The target is a DUF2147 domain-containing protein from Pseudomonadota.

Target sequence: MKNATRATLLALACALLTPAAWAQSAAGTWKTIDDETKQAKALVQISEGADGQLSGRIVKLFNKPDAVCEKCDGANKGKPINGLTIVWGLKKDGEVWNGGEILDPKSGKVYSAKMKLVDGGSKLEVRGFLGVSLLGRTQVWERQ

Starting nanobody, numbered sequentially rather than by an antibody scheme: EVQLVESGGGLVQAGGSLRLSCVASGIISRLNDVAWYRQPPGNERDWVATIDGNLQVYADSVKGRFTVSRDNAKNTLYLQMNSLEPEDTATYYCWDNDRRIWGQGTLVTVSS

In silico complex, binder last:
Amino acid sequence: MKNATRATLLALACALLTPAAWAQSAAGTWKTIDDETKQAKALVQISEGADGQLSGRIVKLFNKPDAVCEKCDGANKGKPINGLTIVWGLKKDGEVWNGGEILDPKSGKVYSAKMKLVDGGSKLEVRGFLGVSLLGRTQVWERQ
Amino acid sequence: EVQLVESGGGLVQAGGSLRLSCVASGIISRLNDVAWYRQPPGNERDWVATIDGNLQVYADSVKGRFTVSRDNAKNTLYLQMNSLEPEDTATYYCWDNDRRIWGQGTLVTVSS
Repeated sequence: MKNATRATLLALACALLTPAAWAQSAAGTWKTIDDETKQAKALVQISEGADGQLSGRIVKLFNKPDAVCEKCDGANKGKPINGLTIVWGLKKDGEVWNGGEILDPKSGKVYSAKMKLVDGGSKLEVRGFLGVSLLGRTQVWERQ
Repeated sequence: EVQLVESGGGLVQAGGSLRLSCVASGIISRLNDVAWYRQPPGNERDWVATIDGNLQVYADSVKGRFTVSRDNAKNTLYLQMNSLEPEDTATYYCWDNDRRIWGQGTLVTVSS
């Protein structure tokens, strides 16, 4: 009985992510790549809340998996980076998500964030910037 | 309390092979999200390979030479290392990501 109930709940969660969704979603697990080494850096799980806003949590940190956010402020200070919420508040605006923020755990700095699905939805373009978007940095994450 | 114990390290000539084991002891339900790391002498600990469910991911420096696997019946994580190079010399550690624990390490020395 408990296993059947859990399977039902998992099936319901999968149904919320079914191919029948009318727009491609940024929800899912994304691999980040170090631009210099070209190696996998982290896995980030992006979730969509009931209000349609996206958030993202590091679910695996490949290098230094026990690292903590030493330079973070507030509640995040000293928290393990593995498990840390680093993206939040993104709202759909046409074909992009914007209005949110991204935390860089290495520096502890928080940037304004935008995201866009590219390459047929297999990649996620993630841009972090301070103030105006012209000063931003762009990363491309790979859907898992 | 769960403990991870690595074994299988030793001295091997370049081009040789070794198989490392990481045995989990204590009360555990299974190994699931586990990985190998290595610390070359005088350097920081570097990621080598991860196995998580059916996903297997390798650092570029070991792709095609190393294979990670898991035997749930024995609560053991393996690393098969082939075509070893002197640059593979390091202390090798296993990591359980769910439990956030390290093993004690096993030394691998690859001579030229």

All structures and effects on binding described here are computational predictions, not measurements.

The first design makes the replacement Val57Tyr in CDR2 of the starting nanobody, which has no reliable placement on the target and thus no contacts to assign to Val57. Predicted binding is weaker, and the starting sequence remains the baseline. The variant's placement is also uncertain, so no contact explains the decline.

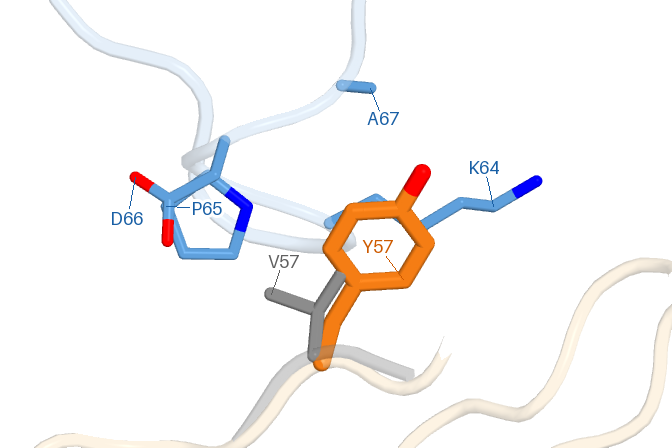
Val57Tyr near target Lys64, Pro65, Asp66 and Ala67, with the old binder superposed on the new pose, the old side chain in gray, the new one in orange and target residues in blue. Only one of the repeated predictions is pictured each time, with dashes for its possible hydrogen bonds; a bond that most other predictions lack is treated as absent in the text.

Asp52Tyr, also in CDR2, exchanges an acidic residue with no assignable contacts for an aromatic one. This design outperforms the start in silico and becomes the baseline. The nanobody now has a defined pose, with Tyr52 resting on the target's strand residues Leu43 and Val59. These nonpolar side chains probably suit a ring better than a carboxylate, which is costly to strip of water.

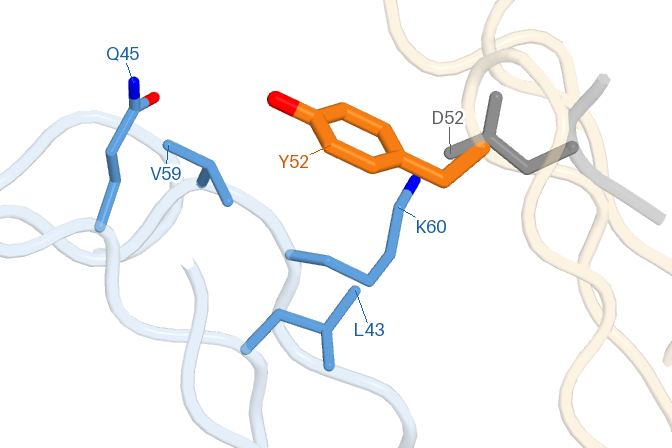
Asp52Tyr with target Leu43, Gln45, Val59 and Lys60.

In the Tyr52 baseline, Val57 lies against Phe62 in a target loop, and the next design tests Val57Thr. Predicted affinity falls, so valine stays. The pose becomes uncertain again. Threonine has nearly the shape of valine but trades a methyl group for a hydroxyl, suggesting that the phenylalanine prefers a nonpolar neighbor.

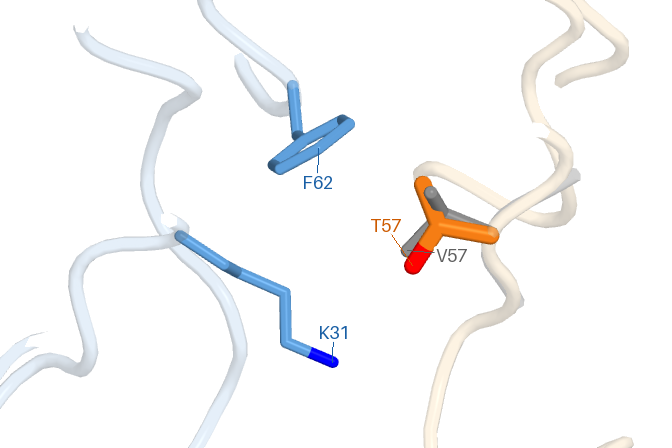
Val57Thr with target Lys31 and Phe62.

Leu55Tyr enlarges a CDR2 residue that only grazes the target's Leu43 and Gln144. The design is predicted to bind much more weakly and is set aside. No dependable pose remains. The ring may be hard to accommodate here, although leucine's light contacts do not account for so large a loss.

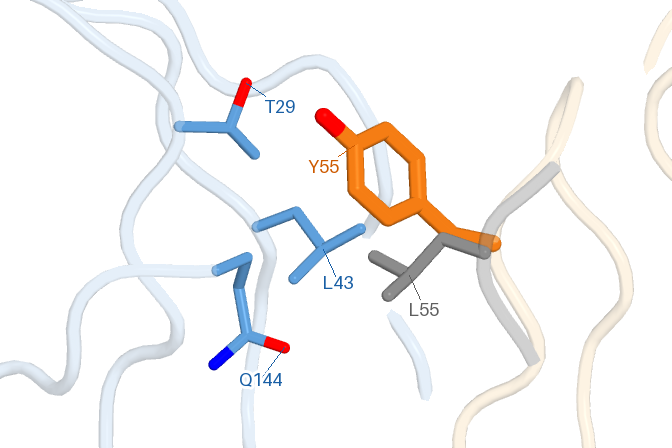
Leu55Tyr with target Thr29, Leu43 and Gln144.

Leu55Thr puts a smaller, polar side chain at the same marginal contact with target Leu43 and Gln144. It is computed to be strongly unfavorable, and Leu55 is retained. This variant also lacks a settled placement, so excess bulk cannot explain both results. Leucine's shape or nonpolar character may help to organize CDR2, but the contacts leave the question open.

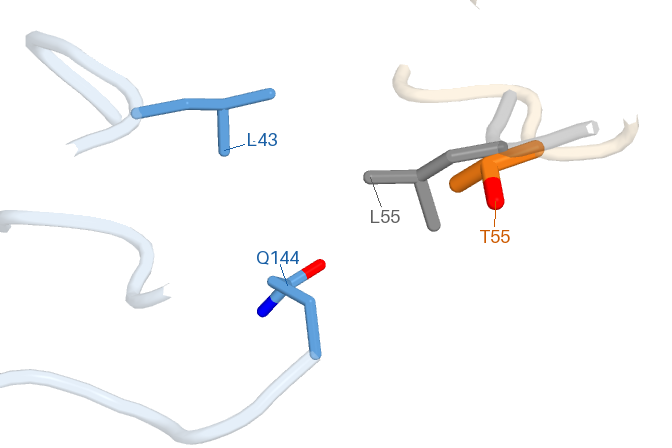
Leu55Thr superposed on the baseline pose, with target Leu43 and Gln144.

Tyr52Met substitutes a flexible chain for the ring that covers target Leu43 and Val59. It underperforms in silico, leaving the baseline unchanged. With methionine the binding mode is no longer well defined. Hydrophobicity alone therefore seems insufficient, and the broad, rigid face of tyrosine may be what this patch requires.

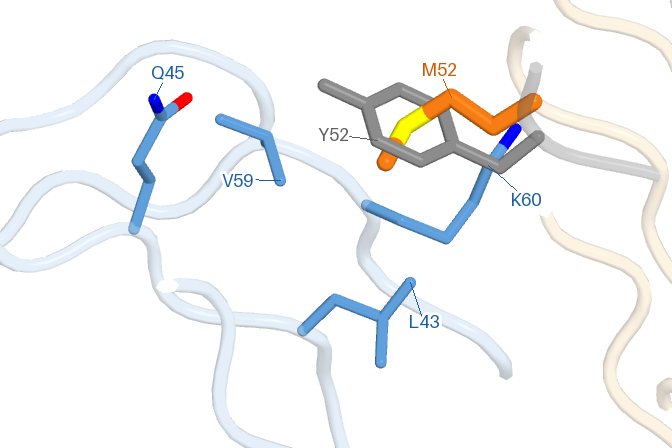
Tyr52Met with target Leu43, Gln45, Val59 and Lys60.

Val57Tyr is next made in the presence of Tyr52, where the valine touches target Phe62. Predicted binding is much stronger, and the design carrying both tyrosines becomes the baseline. Tyr57 keeps the Phe62 contact, extends to the target's Lys31, Leu43 and Gln144, and forms a hydrogen bond with Gln144. The same replacement is computed to be unfavorable in the starting nanobody, so its value depends on position 52. Tyr52 probably establishes a pose from which the second ring can reach these partners.

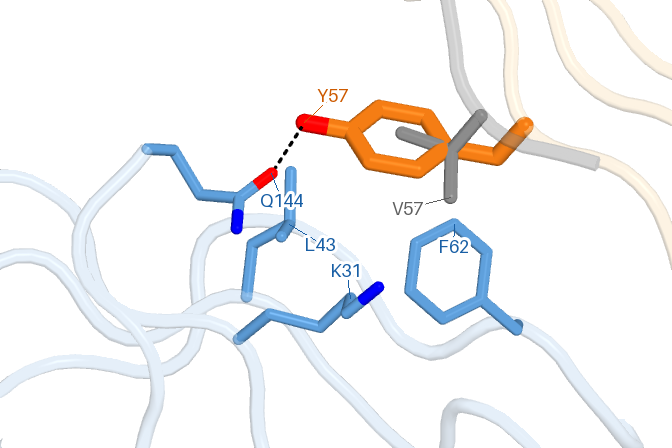
Val57Tyr in the Tyr52 background, with target Lys31, Leu43, Phe62 and Gln144.

Tyr57Asn places a short amide where the ring meets target Lys31, Leu43, Phe62 and Gln144. Predicted affinity falls sharply, and the tyrosine is kept. The variant cannot be positioned with confidence. Asparagine can form hydrogen bonds, but it presumably lacks the reach and nonpolar surface to span this site.

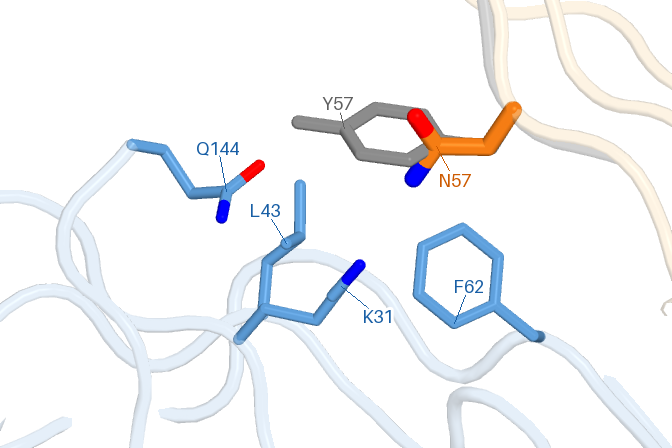
Tyr57Asn superposed on the baseline pose, with target Lys31, Leu43, Phe62 and Gln144.

In CDR3, Asn97Leu alters a residue that is hydrogen-bonded to the target's loop residue Asn82. This design is predicted to bind far more weakly and is not carried forward. Its placement is unresolved. Leucine is close to asparagine in size but has no polar side-chain atoms, so the loss of hydrogen bonding is a plausible cause.

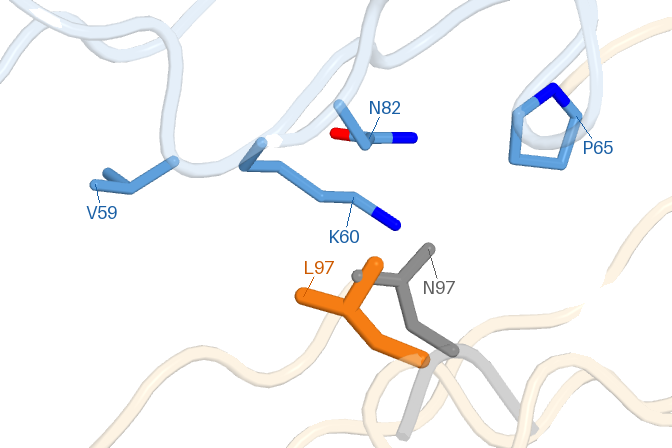
Asn97Leu with target Val59, Lys60, Pro65 and Asn82.

Tyr57Lys introduces a long, positively charged chain in place of the ring lying among target Lys31, Leu43, Phe62 and Gln144. Predicted binding is much weaker, so the baseline stands. No reliable pose emerges. Lysine has length but no flat packing surface, and its charge may be unwelcome beside the target's Lys31.

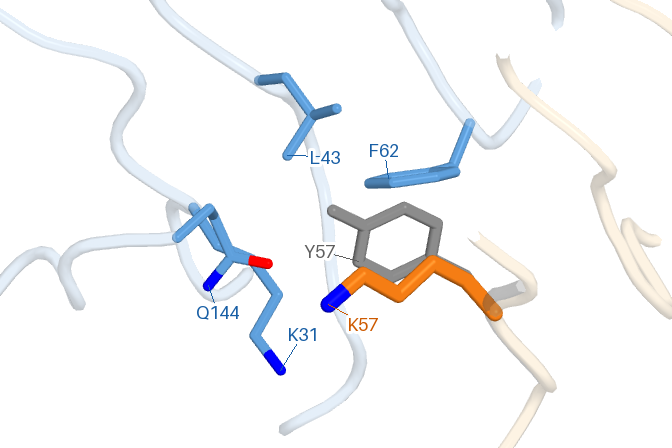
Tyr57Lys superposed on the baseline pose, with target Lys31, Leu43, Phe62 and Gln144.

Ala59Thr changes a CDR2 residue that just brushes Gln39 in a target loop. Predicted affinity is essentially unchanged, and the baseline keeps alanine. Thr59 does form a hydrogen bond with Gln39, but that bond may do little more than replace those both groups would make with water.

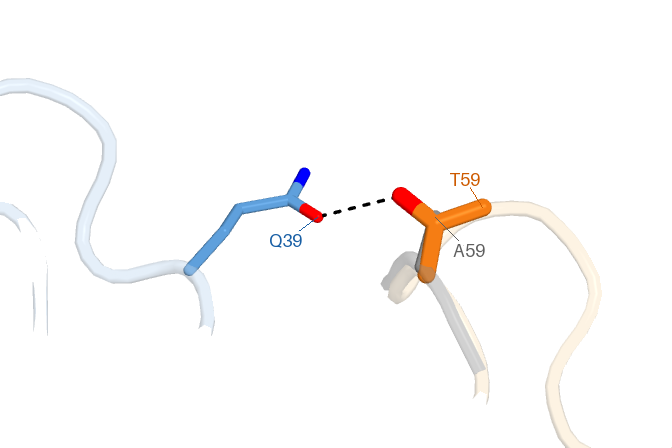
Ala59Thr with target Gln39.

Thr50Asn modifies the CDR2 residue that sits against target Lys60 and Phe62. The replacement is computed to be unfavorable and is dropped. Asn50 touches the same partners, so the contacts alone do not explain the result. Threonine's branched shape and methyl group may simply fit the phenylalanine better than an amide does.

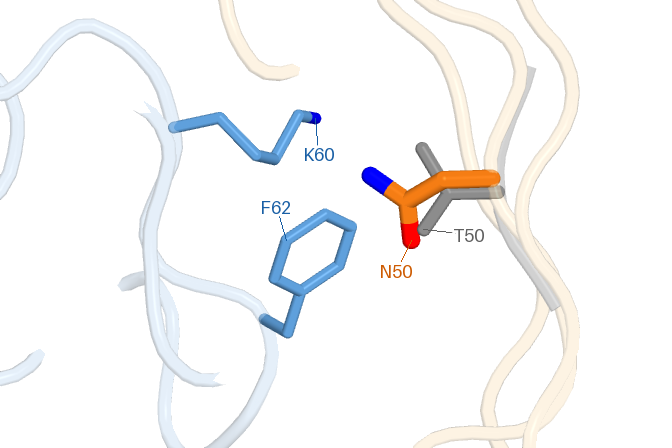
Thr50Asn with target Lys60 and Phe62.

Arg100Ser shortens a CDR3 side chain that leans on the target's Pro80. The design underperforms by a wide margin in silico, and Arg100 stays. Serine makes no persistent contact with the target, which suggests that arginine's length is needed to reach this loop. Its charge may also contribute, but this replacement cannot separate the two properties.

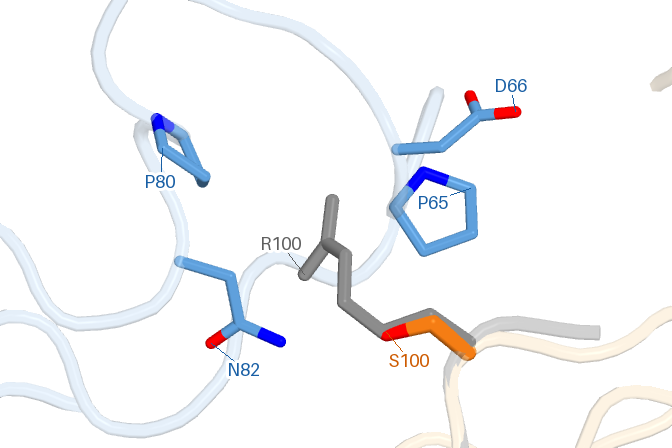
Arg100Ser with target Pro65, Asp66, Pro80 and Asn82.

Tyr57Arg offers a guanidinium group to the ring's partners, target Lys31, Leu43, Phe62 and Gln144. Predicted affinity drops steeply, and Tyr57 again remains. The binding mode is uncertain. Although arginine is large, partly planar and able to donate hydrogen bonds, it fares like lysine and asparagine, pointing to a preference for an uncharged aromatic side chain.

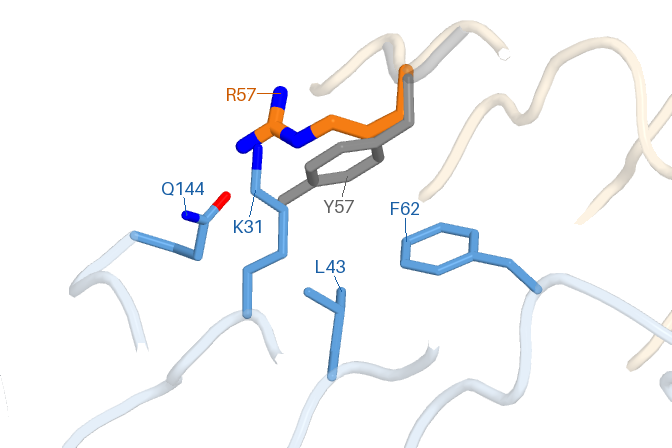
Tyr57Arg superposed on the baseline pose, with target Lys31, Leu43, Phe62 and Gln144.

Asn97Tyr places a phenolic ring at the CDR3 position that hydrogen-bonds to target Asn82. The design is predicted to bind more tightly and becomes the baseline. Tyr97 packs against the target's Lys60, Pro65 and Asn82 and hydrogen-bonds to the backbone of its Leu61. Elsewhere in the nanobody, Arg100 gains a hydrogen bond to the backbone of target Asp66, while Thr50 loses contact with target Lys60. The bond to Asn82 is evidently replaceable. Unlike leucine, tyrosine probably succeeds by adding packing while still supplying a polar group.

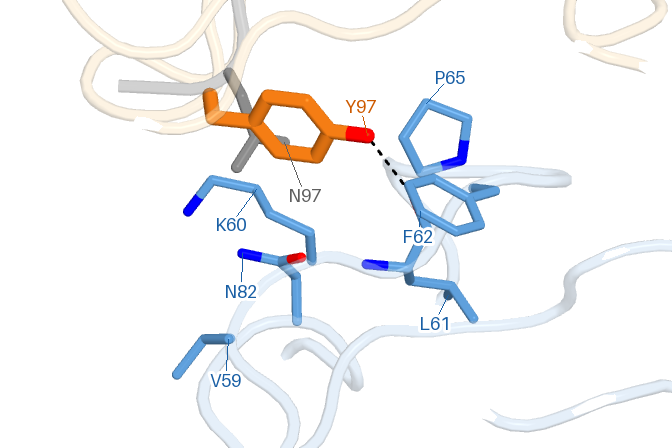
Asn97Tyr with target Val59, Lys60, Leu61, Phe62, Pro65 and Asn82.

The best design overall combines Asp52Tyr, Val57Tyr and Asn97Tyr. It has a confidently modelled interface, and its predicted binding is much stronger than that of the start.

Final sequence: EVQLVESGGGLVQAGGSLRLSCVASGIISRLNDVAWYRQPPGNERDWVATIYGNLQYYADSVKGRFTVSRDNAKNTLYLQMNSLEPEDTATYYCWDYDRRIWGQGTLVTVSS

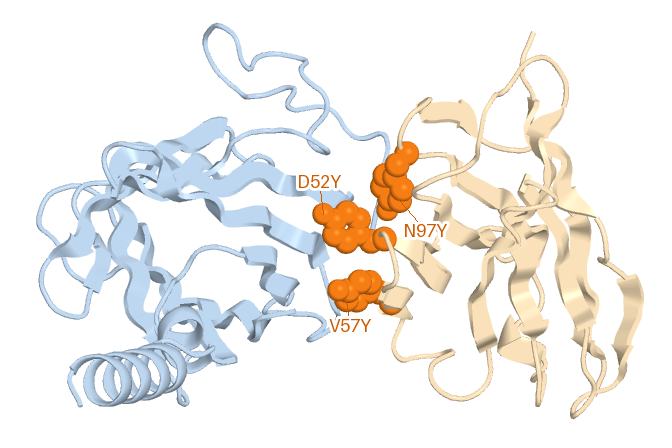
The final complex, with the target in pale blue, the binder in pale orange and the side chains introduced by Asp52Tyr, Val57Tyr and Asn97Tyr as orange spheres.

The predictions favor a binder that lays aromatic side chains across the target's strands and the loop running from Phe62 to Asp66. In CDR2, they favor tyrosine at position 52, which finally rests on target Leu43 and Lys60, and, once that is present, tyrosine at 57 to link target Lys31, Leu43, Phe62 and Gln144. Threonine suits position 50 beside target Phe62, and leucine suits 55 for less evident reasons. In CDR3, position 97 is best served by a ring that can also hydrogen-bond, and 100 by the long arginine reaching target Pro80 and Asp66.

Several untested nanobody residues complete the modelled interface. Asp33 forms a salt bridge with target Lys60, the framework's Tyr37 and Trp47 flank target Phe62, Trp95 and Trp102 cover target Pro65 and Asp66, and Asp60 engages target Gln39.

The predictions disfavor small polar or positively charged residues at binder position 57, aspartate or methionine at 52, tyrosine or threonine at 55, asparagine at 50, leucine at 97 and serine at 100. An added hydrogen bond from position 59 brings no computed gain, whereas those from the tyrosines at 57 and 97 come with broad packing and stronger predicted binding.